The target is an archaeal peptidyl-prolyl cis-trans isomerase.

Target sequence: MNKGDIVRIDYTLWTVEQDREEIRDTTIEQVAKDNGIYDPNRRYAPEVVIIGSKMVLEELEKAIMNAELGKEYDIYLEPSQAYGERNPSLLKVYSPRDFERNKITPEVGKFVTINGQNGKVVSISPGRILVDFNNPLAGKKLHYKFVVKEIVEGIENKILALIEASYNRDLNEFKVKEYDDHIEIILADSCKYRSEWVSAKYFIVGYIRDYTDKEIRFVEIYKGKSEEKKQEEKKEENKN

Starting binder: MTEKEKLAKERLDHWLRVLNKKARDPSRTEEVEKHFEEVLIAAIKFLEGEMSYEKAEKLVKKLEKKYGPNQSVI

Predicted starting complex, target first:
């Protein structure tokens, strides 16, 4: 695999402490359900990874680049290869007055923002509130189990994968076609008003311009008024 | 593009990927949406030469302070 290659991976992530493993994330719906971390608002599907984009930790990317399609791998990362060691200076003590000044009601286990920093409330005592501003994974060894499910081939499929990675909605409405002198991308209707589409477009254009010199055309379709009336009439005819 | 500018672009692109993912979460806060839009505008302006290295670095430091350094997208 080379820089710019696009793959889809399934993974499960655990933190490891003294040979005990705690599941933190998975792309696999059944694994999430079986381990009590299922989120009904989350789309469970293989994650799109662009090689060389720093979307994943460096050691995980190296393992993906050397992986055989469809084979299961287990890798272990020390804190230095992951989110680093815990920094004791990021545990800070506040008074209830500090929280009142910031209009924050502290609750143990909840995240708060103080002076632009996001931290987790660790303990509440009389006159003393302890907040931890470390990354939740700092100081922890990581275990990844992963499978490369697909190596994405062809620019049309790569563009659809980029849309999935950065937009992840209305995927069936997109149509991508490569011509001799340009690439045409017919947009989902929601692209007209969602800022997530602008972000996806930024990455898609950057990727295509590194890959080819072809012109890129994004197409927004607005149906004519007569076509809208025909569709309204069909809906009324099919009512009940 | 200088070495500094290439690094700044990489850091802005990284934060744009992180915040794009957070902004798509239905439980996202208004603050996450604001930061997503801010970094998106910054990434575009920086690419077009309309934002200084210093402003790009200041934004990155602000996001690192808010969300922590070394955020992974995955």
């Amino acid at each position: 695999m080379n820089k710019g290659d696009i793959v889809r991976i399934d993974y499960t992530l655990w933190t490891v402490e003294q040979d005990r493993e705690e599941i933190r994330d998975t792309t696999i719906e059944q694994v999430a359900k079986d381990n009590g971390i299922y989120d009904p608002n989350r789309r469970y599907a293989p994650e799109v990874v662009i090689i060389g984009s720093k979307m994943v930790l460096e050691e995980l990317e190296k393992a993906i680049m050397n992986a055989e399609l469809g084979k299961e791998y287990d890798i272990y990362l020390e804190p230095s290869q992951a989110y680093g060691e815990r920094n004791p200076s990021l545990l800070k003590v506040y008074s209830p007055r500090d929280f009142e000044r910031n209009k924050i009601t502290p609750e143990v286990g909840k995240f708060v923002t103080i002076n632009g920093q996001n931290g987790k409330v660790v303990s509440i005592s009389p006159g003393r509130i302890l907040v931890d501003f470390n990354n939740p994974l700092a100081g922890k060894k990581l275990h990844y189990k992963f499978v490369v499910k697909e190596i994405v081939e062809g620019i049309e499929n790569k563009i659809l994968a980029l849309i999935e990675a950065s937009y992840n909605r209305d995927l069936n409405e997109f149509k991508v076609k490569e011509y001799d002198d340009h690439i045409e991308i017919i947009l989902a209707d929601s692209c007209k008003y969602r800022s997530e589409w602008v972000s996806a477009k930024y990455f898609i254009v950057g990727y295509i311009r590194d890959y080819t010199d072809k012109e890129i055309r994004f197409v927004e379709i607005y149906k004519g008024k007569s076509e809208e009336k025909k569709q309204e009439e069909k809906k009324e005819e099919n009512k009940n | 593009m200088t070495e500094k500018e290439k690094l700044a672009k990489e850091r802005l692109d990284h934060w744009l990927r992180v915040l794009n993912k957070k902004a798509r979460d239905p439980s996202r806060t208004e603050e996450v949406e604001k930061h997503f839009e801010e970094v998106l505008i910054a990434a575009i302006k920086f690419l077009e030469g309309e934002m200084s290295y210093e402003k790009a670095e200041k934004l990155v430091k602000k996001l690192e302070k808010k969300y922590g350094p070394n955020q992974s997208v995955i």

All structures and effects on binding described here are computed predictions, not measurements.

## Variant 1

The binder receives Lys21Gln/Phe36His/Asn70Glu. Lys21 forms a salt bridge with target Glu47, Phe36 rests on target Ser195, Glu196 and Ser199, and Asn70 grazes target Tyr83. The modelled interface deteriorates. His36 hydrogen-bonds to Ser199, but Gln21 and Glu70 find no lasting partner. The lost charge pair and packing may both contribute.

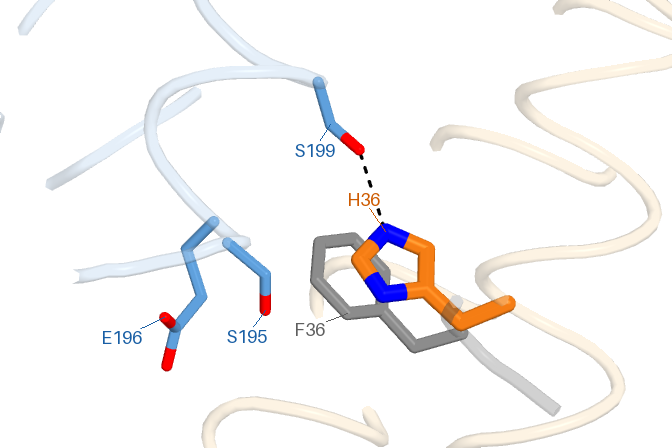
Phe36His beside target Ser195, Glu196 and Ser199, with the old side chain gray, the new one orange and target residues blue. Throughout, dashed lines are the polar contacts of just the one model drawn; the text goes by what most predictions agree on, which may be fewer bonds.

## Variant 2

Pro26Val/Phe36Leu/Ala43Arg changes a loop proline that skims target Asn41, the same phenylalanine, and an alanine lying against target Tyr202. This variant ranks far lower, with no reliable pose. A long, charged arginine may not fit where alanine sits, though the swaps cannot be separated.

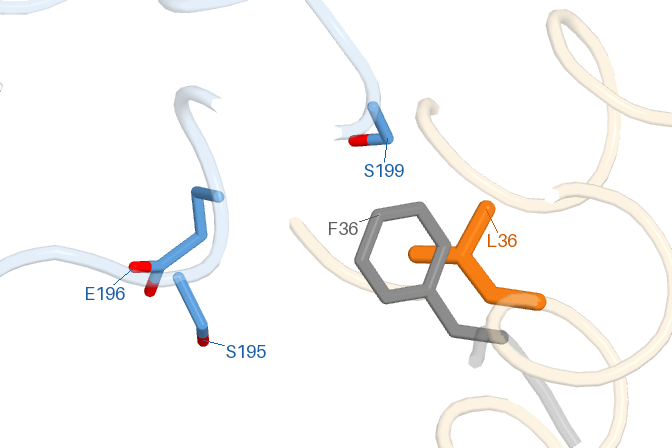
Phe36Leu with target Ser195, Glu196 and Ser199.

## Variant 3

Asp13Ser shortens a first-helix residue that hydrogen-bonds to target Tyr202 and lies against both that ring and target Phe203. On its own, it is predicted to weaken binding sharply, leaving the binder's placement uncertain. Serine probably lacks the reach to replace the carboxylate.

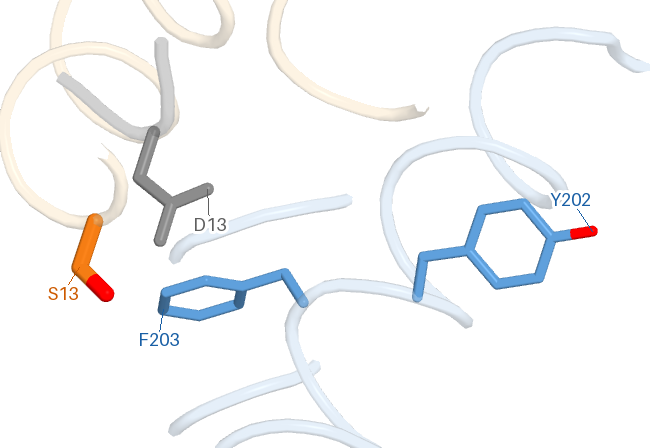
Asp13Ser with target Tyr202 and Phe203.

## Variant 4

Asp13Tyr/Ala23Ile/Ser72Asn enlarges that aspartate, an alanine grazing target Glu196, and a tail serine that bonds to the target's Met55 backbone and touches its Tyr83. The combination is expected to hurt badly. No dependable pose emerges; losing Asp13 again is a plausible cause.

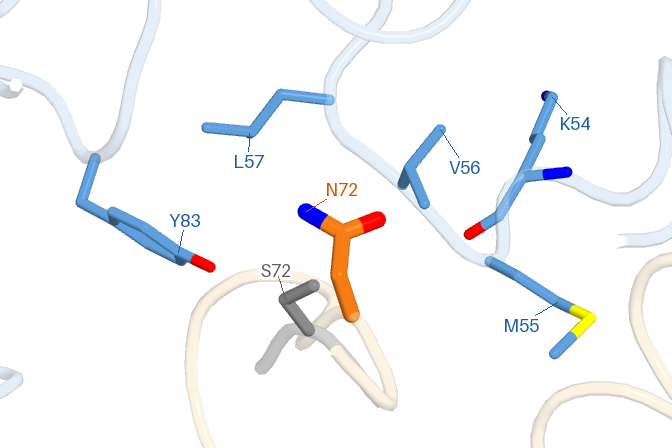
Ser72Asn with target Lys54, Met55, Val56, Leu57 and Tyr83.

## Variant 5

In Phe36Tyr/Met51Leu/Lys66Ile, Phe36 starts against target Ser195, Glu196 and Ser199, and Met51 has no regular partner. Lys66, in the third helix, hydrogen-bonds to target Thr113 and pairs backbones with target Gly116 and Asn118. The variant ranks lower.

Tyr36 keeps only Ser199, Ile66 only packing on Gly116, and Leu51 stays clear. Binder Glu10 also loses its salt bridge to target Lys54. Fewer polar links may matter, but no single swap can be blamed.

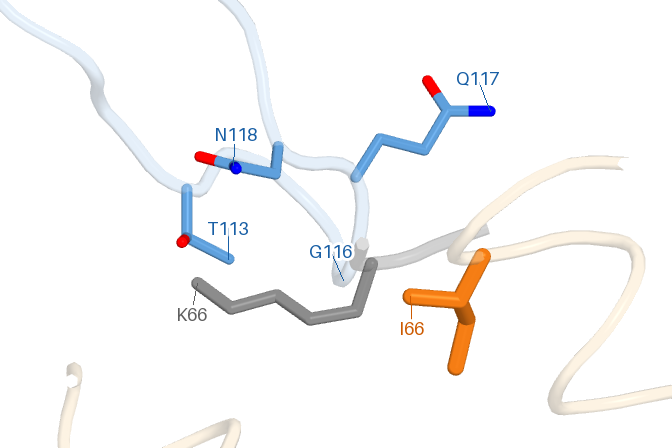
Lys66Ile with target Thr113, Gly116, Gln117 and Asn118.

## Variant 6

Ser72Ala removes the tail hydroxyl from a residue that bonds to the target's Met55 backbone and touches its Tyr83. The modelled interface improves, and this becomes the parent sequence. Ala72 settles against target Leu57, although the binder's Glu10 lets go of target Lys54. A small nonpolar group seems to suit this hydrophobic spot better than a hydrogen-bonding one.

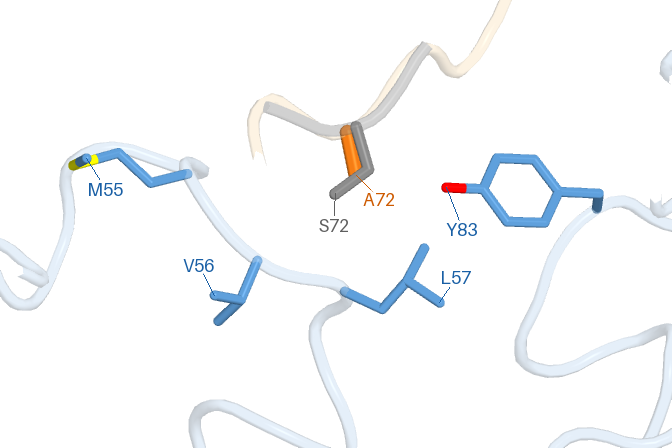
Ser72Ala with target Met55, Val56, Leu57 and Tyr83.

## Variant 7

Lys9Leu/Arg17Gly/Leu40Met alters a lysine brushing target Tyr202, an arginine lying on target Phe203, and a second-helix leucine against target Val198 and Ser199. The swaps are predicted to impair binding severely, and no convincing complex forms. Glycine removes the side chain covering Phe203 and may also loosen the first helix.

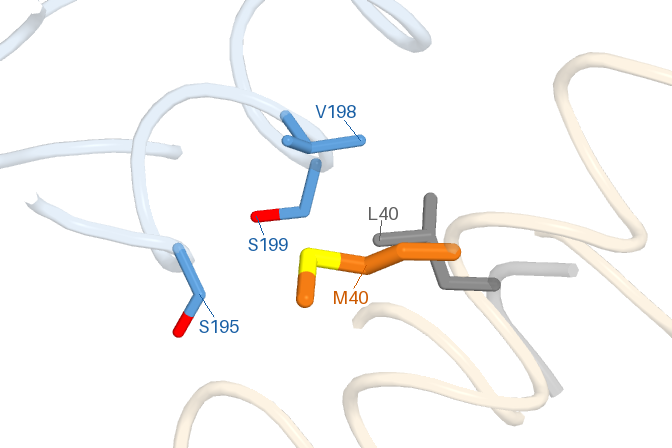
Leu40Met with target Ser195, Val198 and Ser199.

## Variant 8

Leu16Gln puts an amide in place of a first-helix leucine nestled against target Tyr202 and Phe203. This lone swap is expected to hurt greatly. The pose becomes uncertain, probably because a polar group is poorly suited to covering these aromatic rings.

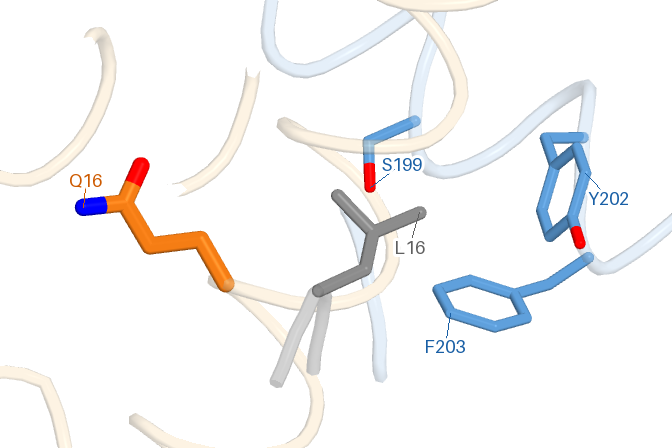
Leu16Gln, laid onto the parent sequence's pose, with target Ser199, Tyr202 and Phe203.

## Variant 9

Lys9Leu/Leu40Phe/Ile74Met revisits Lys9, near target Tyr202, and Leu40, on target Val198 and Ser199. It also replaces the terminal isoleucine, which sits among target Tyr11, Glu47, Met55 and Val56 and pairs with the Met55 backbone. The result ranks much lower and has no trustworthy pose. All the new residues are hydrophobic, so shape may matter at 40 or 74, though Lys9Leu could also be responsible.

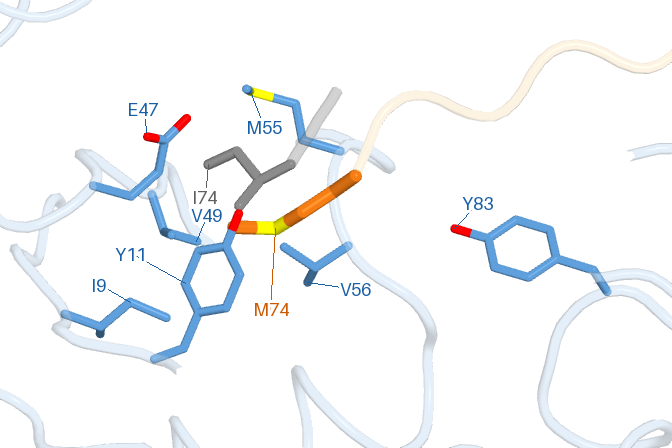
Ile74Met with target Tyr11, Glu47, Met55 and Val56.

## Variant 10

The swaps are Arg17Trp/Lys21Arg/Ile44Met/Gln71Ala. Arg17 lies on target Phe203 and Lys21 pairs with target Glu47. Ile44 only brushes target Val198 and Tyr202, as Gln71 does target Asn135. Together they are predicted to strengthen binding, and all enter the parent sequence.

Trp17 spreads across target Ile50, Met55, Ala165, Ser166 and Phe203. Arg21 keeps the salt bridge, Met44 packs against Tyr202, and Ala71 grazes target Tyr83. Elsewhere, binder Glu10 pairs with target Lys3 and Lys54, while binder Lys66 loses its bond to target Thr113. The broad indole covering a largely nonpolar patch is the likeliest gain, but it is not tested alone.

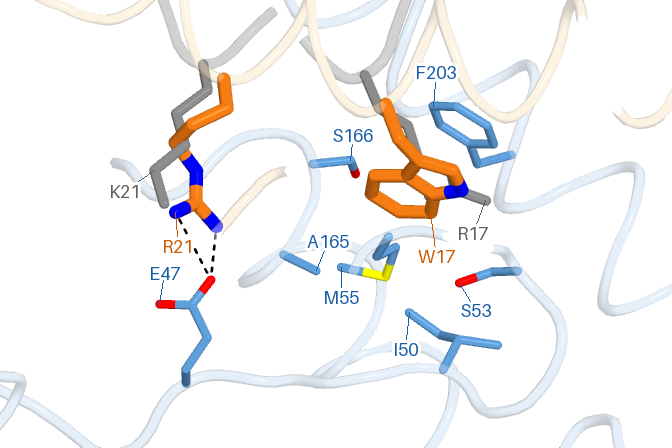
Arg17Trp/Lys21Arg with target Glu47, Ile50, Met55, Ala165, Ser166 and Phe203.

## Variant 11

Phe36Tyr, by itself, adds a hydroxyl to a ring that now rests only on target Ser199. The ranking is essentially unchanged, and the parent sequence stays. Tyr36 gains a hydrogen bond to Ser199, perhaps offset by binder Glu10 and His14 losing their polar links to target Lys54.

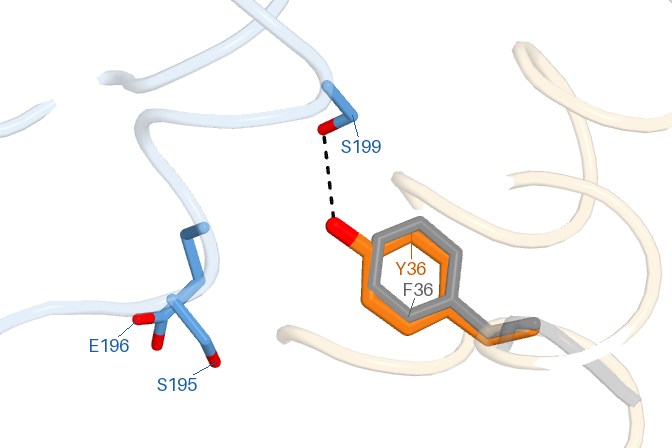
Phe36Tyr with target Ser195, Glu196 and Ser199.

## Variant 12

Trp15Tyr/Phe36Tyr/Lys66Ile combines that swap over target Ser199 with changes to Trp15, which has no stable target contact, and Lys66, now only skimming target Gln117. The set is expected to help and becomes the parent sequence.

Tyr36 again bonds to Ser199, while neither Tyr15 nor Ile66 holds the target, so contacts do not explain the gain. Phe36Tyr is neutral alone, which hints at an indirect effect from the other swaps. Phe36Tyr/Lys66Ile also appears in the lower-ranking variant 5, where Lys66 still had bonds to lose, so context seems to matter.

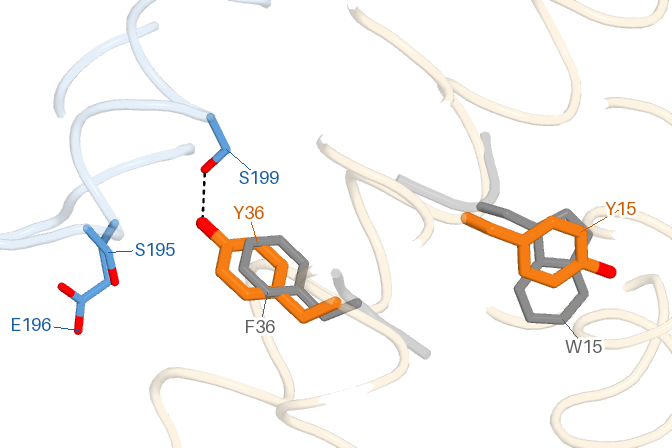
Phe36Tyr/Trp15Tyr with target Ser195, Glu196 and Ser199.

## Variant 13

Trp17Leu/Ala72Met/Ile74Glu changes the indole, whose patch now includes target Leu162, and the tail. There Ala72 lies on target Val56 and Leu57, and Ile74 sits among target Tyr11, Glu47, Val56 and Leu60. The modelled interface deteriorates drastically, with no settled pose. Leucine probably underfills the patch, methionine may crowd the tail, and glutamate brings negative charge beside Glu47.

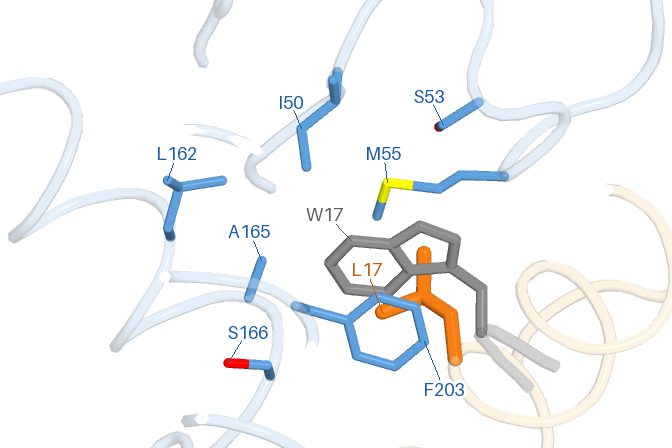
Trp17Leu with target Ile50, Met55, Leu162, Ala165, Ser166 and Phe203.

## Variant 14

Ile66Gly strips the side chain from a third-helix residue with no persistent target contact. The variant ranks far lower. Gly66 makes no steady contact either, so the interface offers no explanation. Glycine may destabilize the helix leading into the tail.

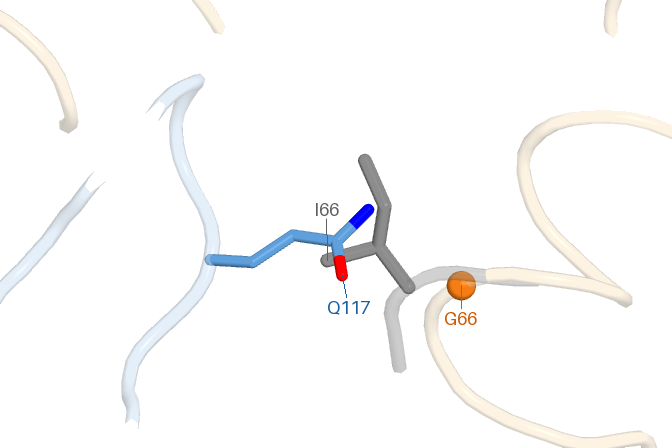
Ile66Gly with target Gln117.

## Variant 15

In Asp13Phe/Trp17Tyr/Glu31Asp/Tyr36Arg, the outgoing residues respectively bond to target Tyr202, cover the patch around target Met55, touch target Gly116 and bond to target Ser199. The combination is predicted to weaken binding substantially.

Phe13 leaves Tyr202 for target Phe203 and Gly206, and Tyr17 no longer reaches target Ile50, Leu162 or Ser166. Asp31 stays on Gly116, and Arg36 keeps the hydrogen bond without the packing. Binder Asn20 also loses Ser166. The smaller ring at 17 and the missing aspartate probably outweigh the new contacts.

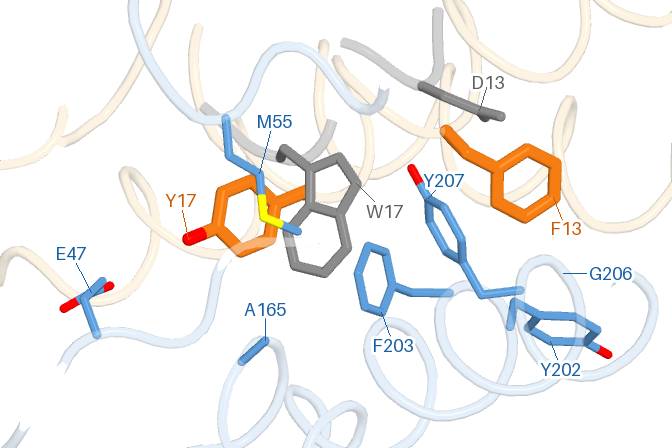
Trp17Tyr/Asp13Phe with target Met55, Ala165, Tyr202, Phe203 and Gly206.

## Variant 16

Asn20Ser/Arg21Tyr/Leu40Ser replaces an asparagine bonded to the target's Ser166 backbone and Ser199, the arginine paired with target Glu47, and the leucine on target Val198 and Ser199. The modelled interface deteriorates markedly. Ser20 loses its partners and Ser40 only grazes Ser199. Tyr21 trades the salt bridge for a hydrogen bond and touches target Met55. Both serines appear too short for their sites.

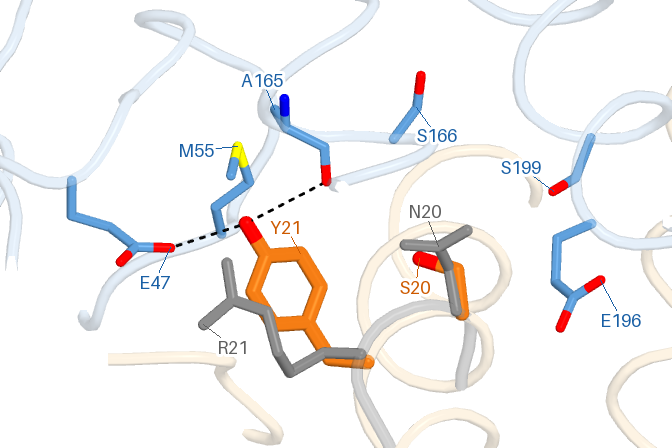
Arg21Tyr/Asn20Ser with target Glu47, Met55, Ser166 and Ser199.

## Variant 17

Glu10Met/Leu16Gln/Arg24Gln changes first-helix residues that respectively pair with target Lys3, lie on target Tyr202 and Phe203, and bond to the target's Ala165 backbone. This is expected to hurt heavily, and the binder finds no credible pose. Leu16Gln does as much alone, so little can be inferred about the other swaps.

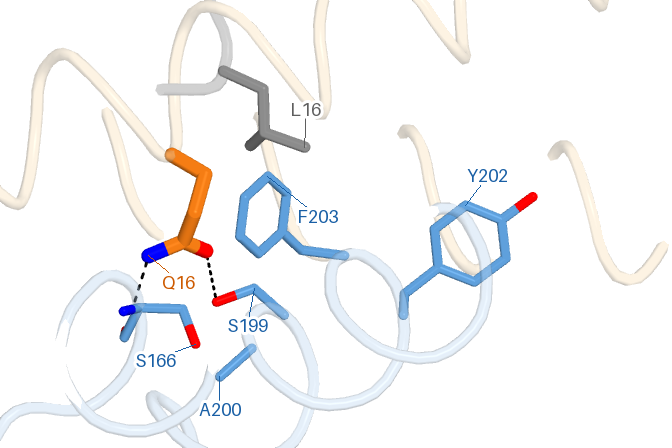
Leu16Gln with target Ser199, Tyr202 and Phe203.

## What the predictions favor

Variant 12 is the best design, ranking far above the start with a confidently predicted interface. It carries Trp15Tyr/Arg17Trp/Lys21Arg/Phe36Tyr/Ile44Met/Lys66Ile/Gln71Ala/Ser72Ala.

Final binder: MTEKEKLAKERLDHYLWVLNRKARDPSRTEEVEKHYEEVLIAAMKFLEGEMSYEKAEKLVKKLEKIYGPNAAVI

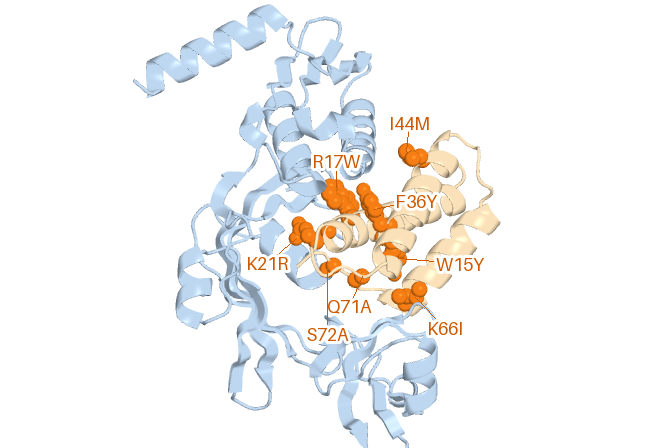
The final complex, with the target pale blue, the binder pale orange and side chains that differ from the start as orange spheres.

The predictions favor nonpolar cover for the target helix bearing Val198, Tyr202 and Phe203, supplied by binder Leu16, Leu40, Ala43 and Met44, with Trp17 extending across to target Ile50 and Met55. Around this core they favor polar groups with enough reach: binder Asp13 to target Tyr202, Asn20 to target Ser166 and Ser199, and a positive charge at 21 for target Glu47. Either phenylalanine or tyrosine serves at binder position 36.

In the binder's tail, they favor small, nonpolar Ala72 by target Leu57, Val73 pairing backbones with target Met55, and Ile74 against target Tyr11, Val56 and Leu60.

Single swaps give the firmest evidence: they support Ala72 and argue against serine at 13, glutamine at 16 and glycine at 66. Combined swaps suggest, less certainly, also avoiding smaller residues at 17 and 20, replacements for Leu40, bulk at 43 or 72, and negative charge at 74.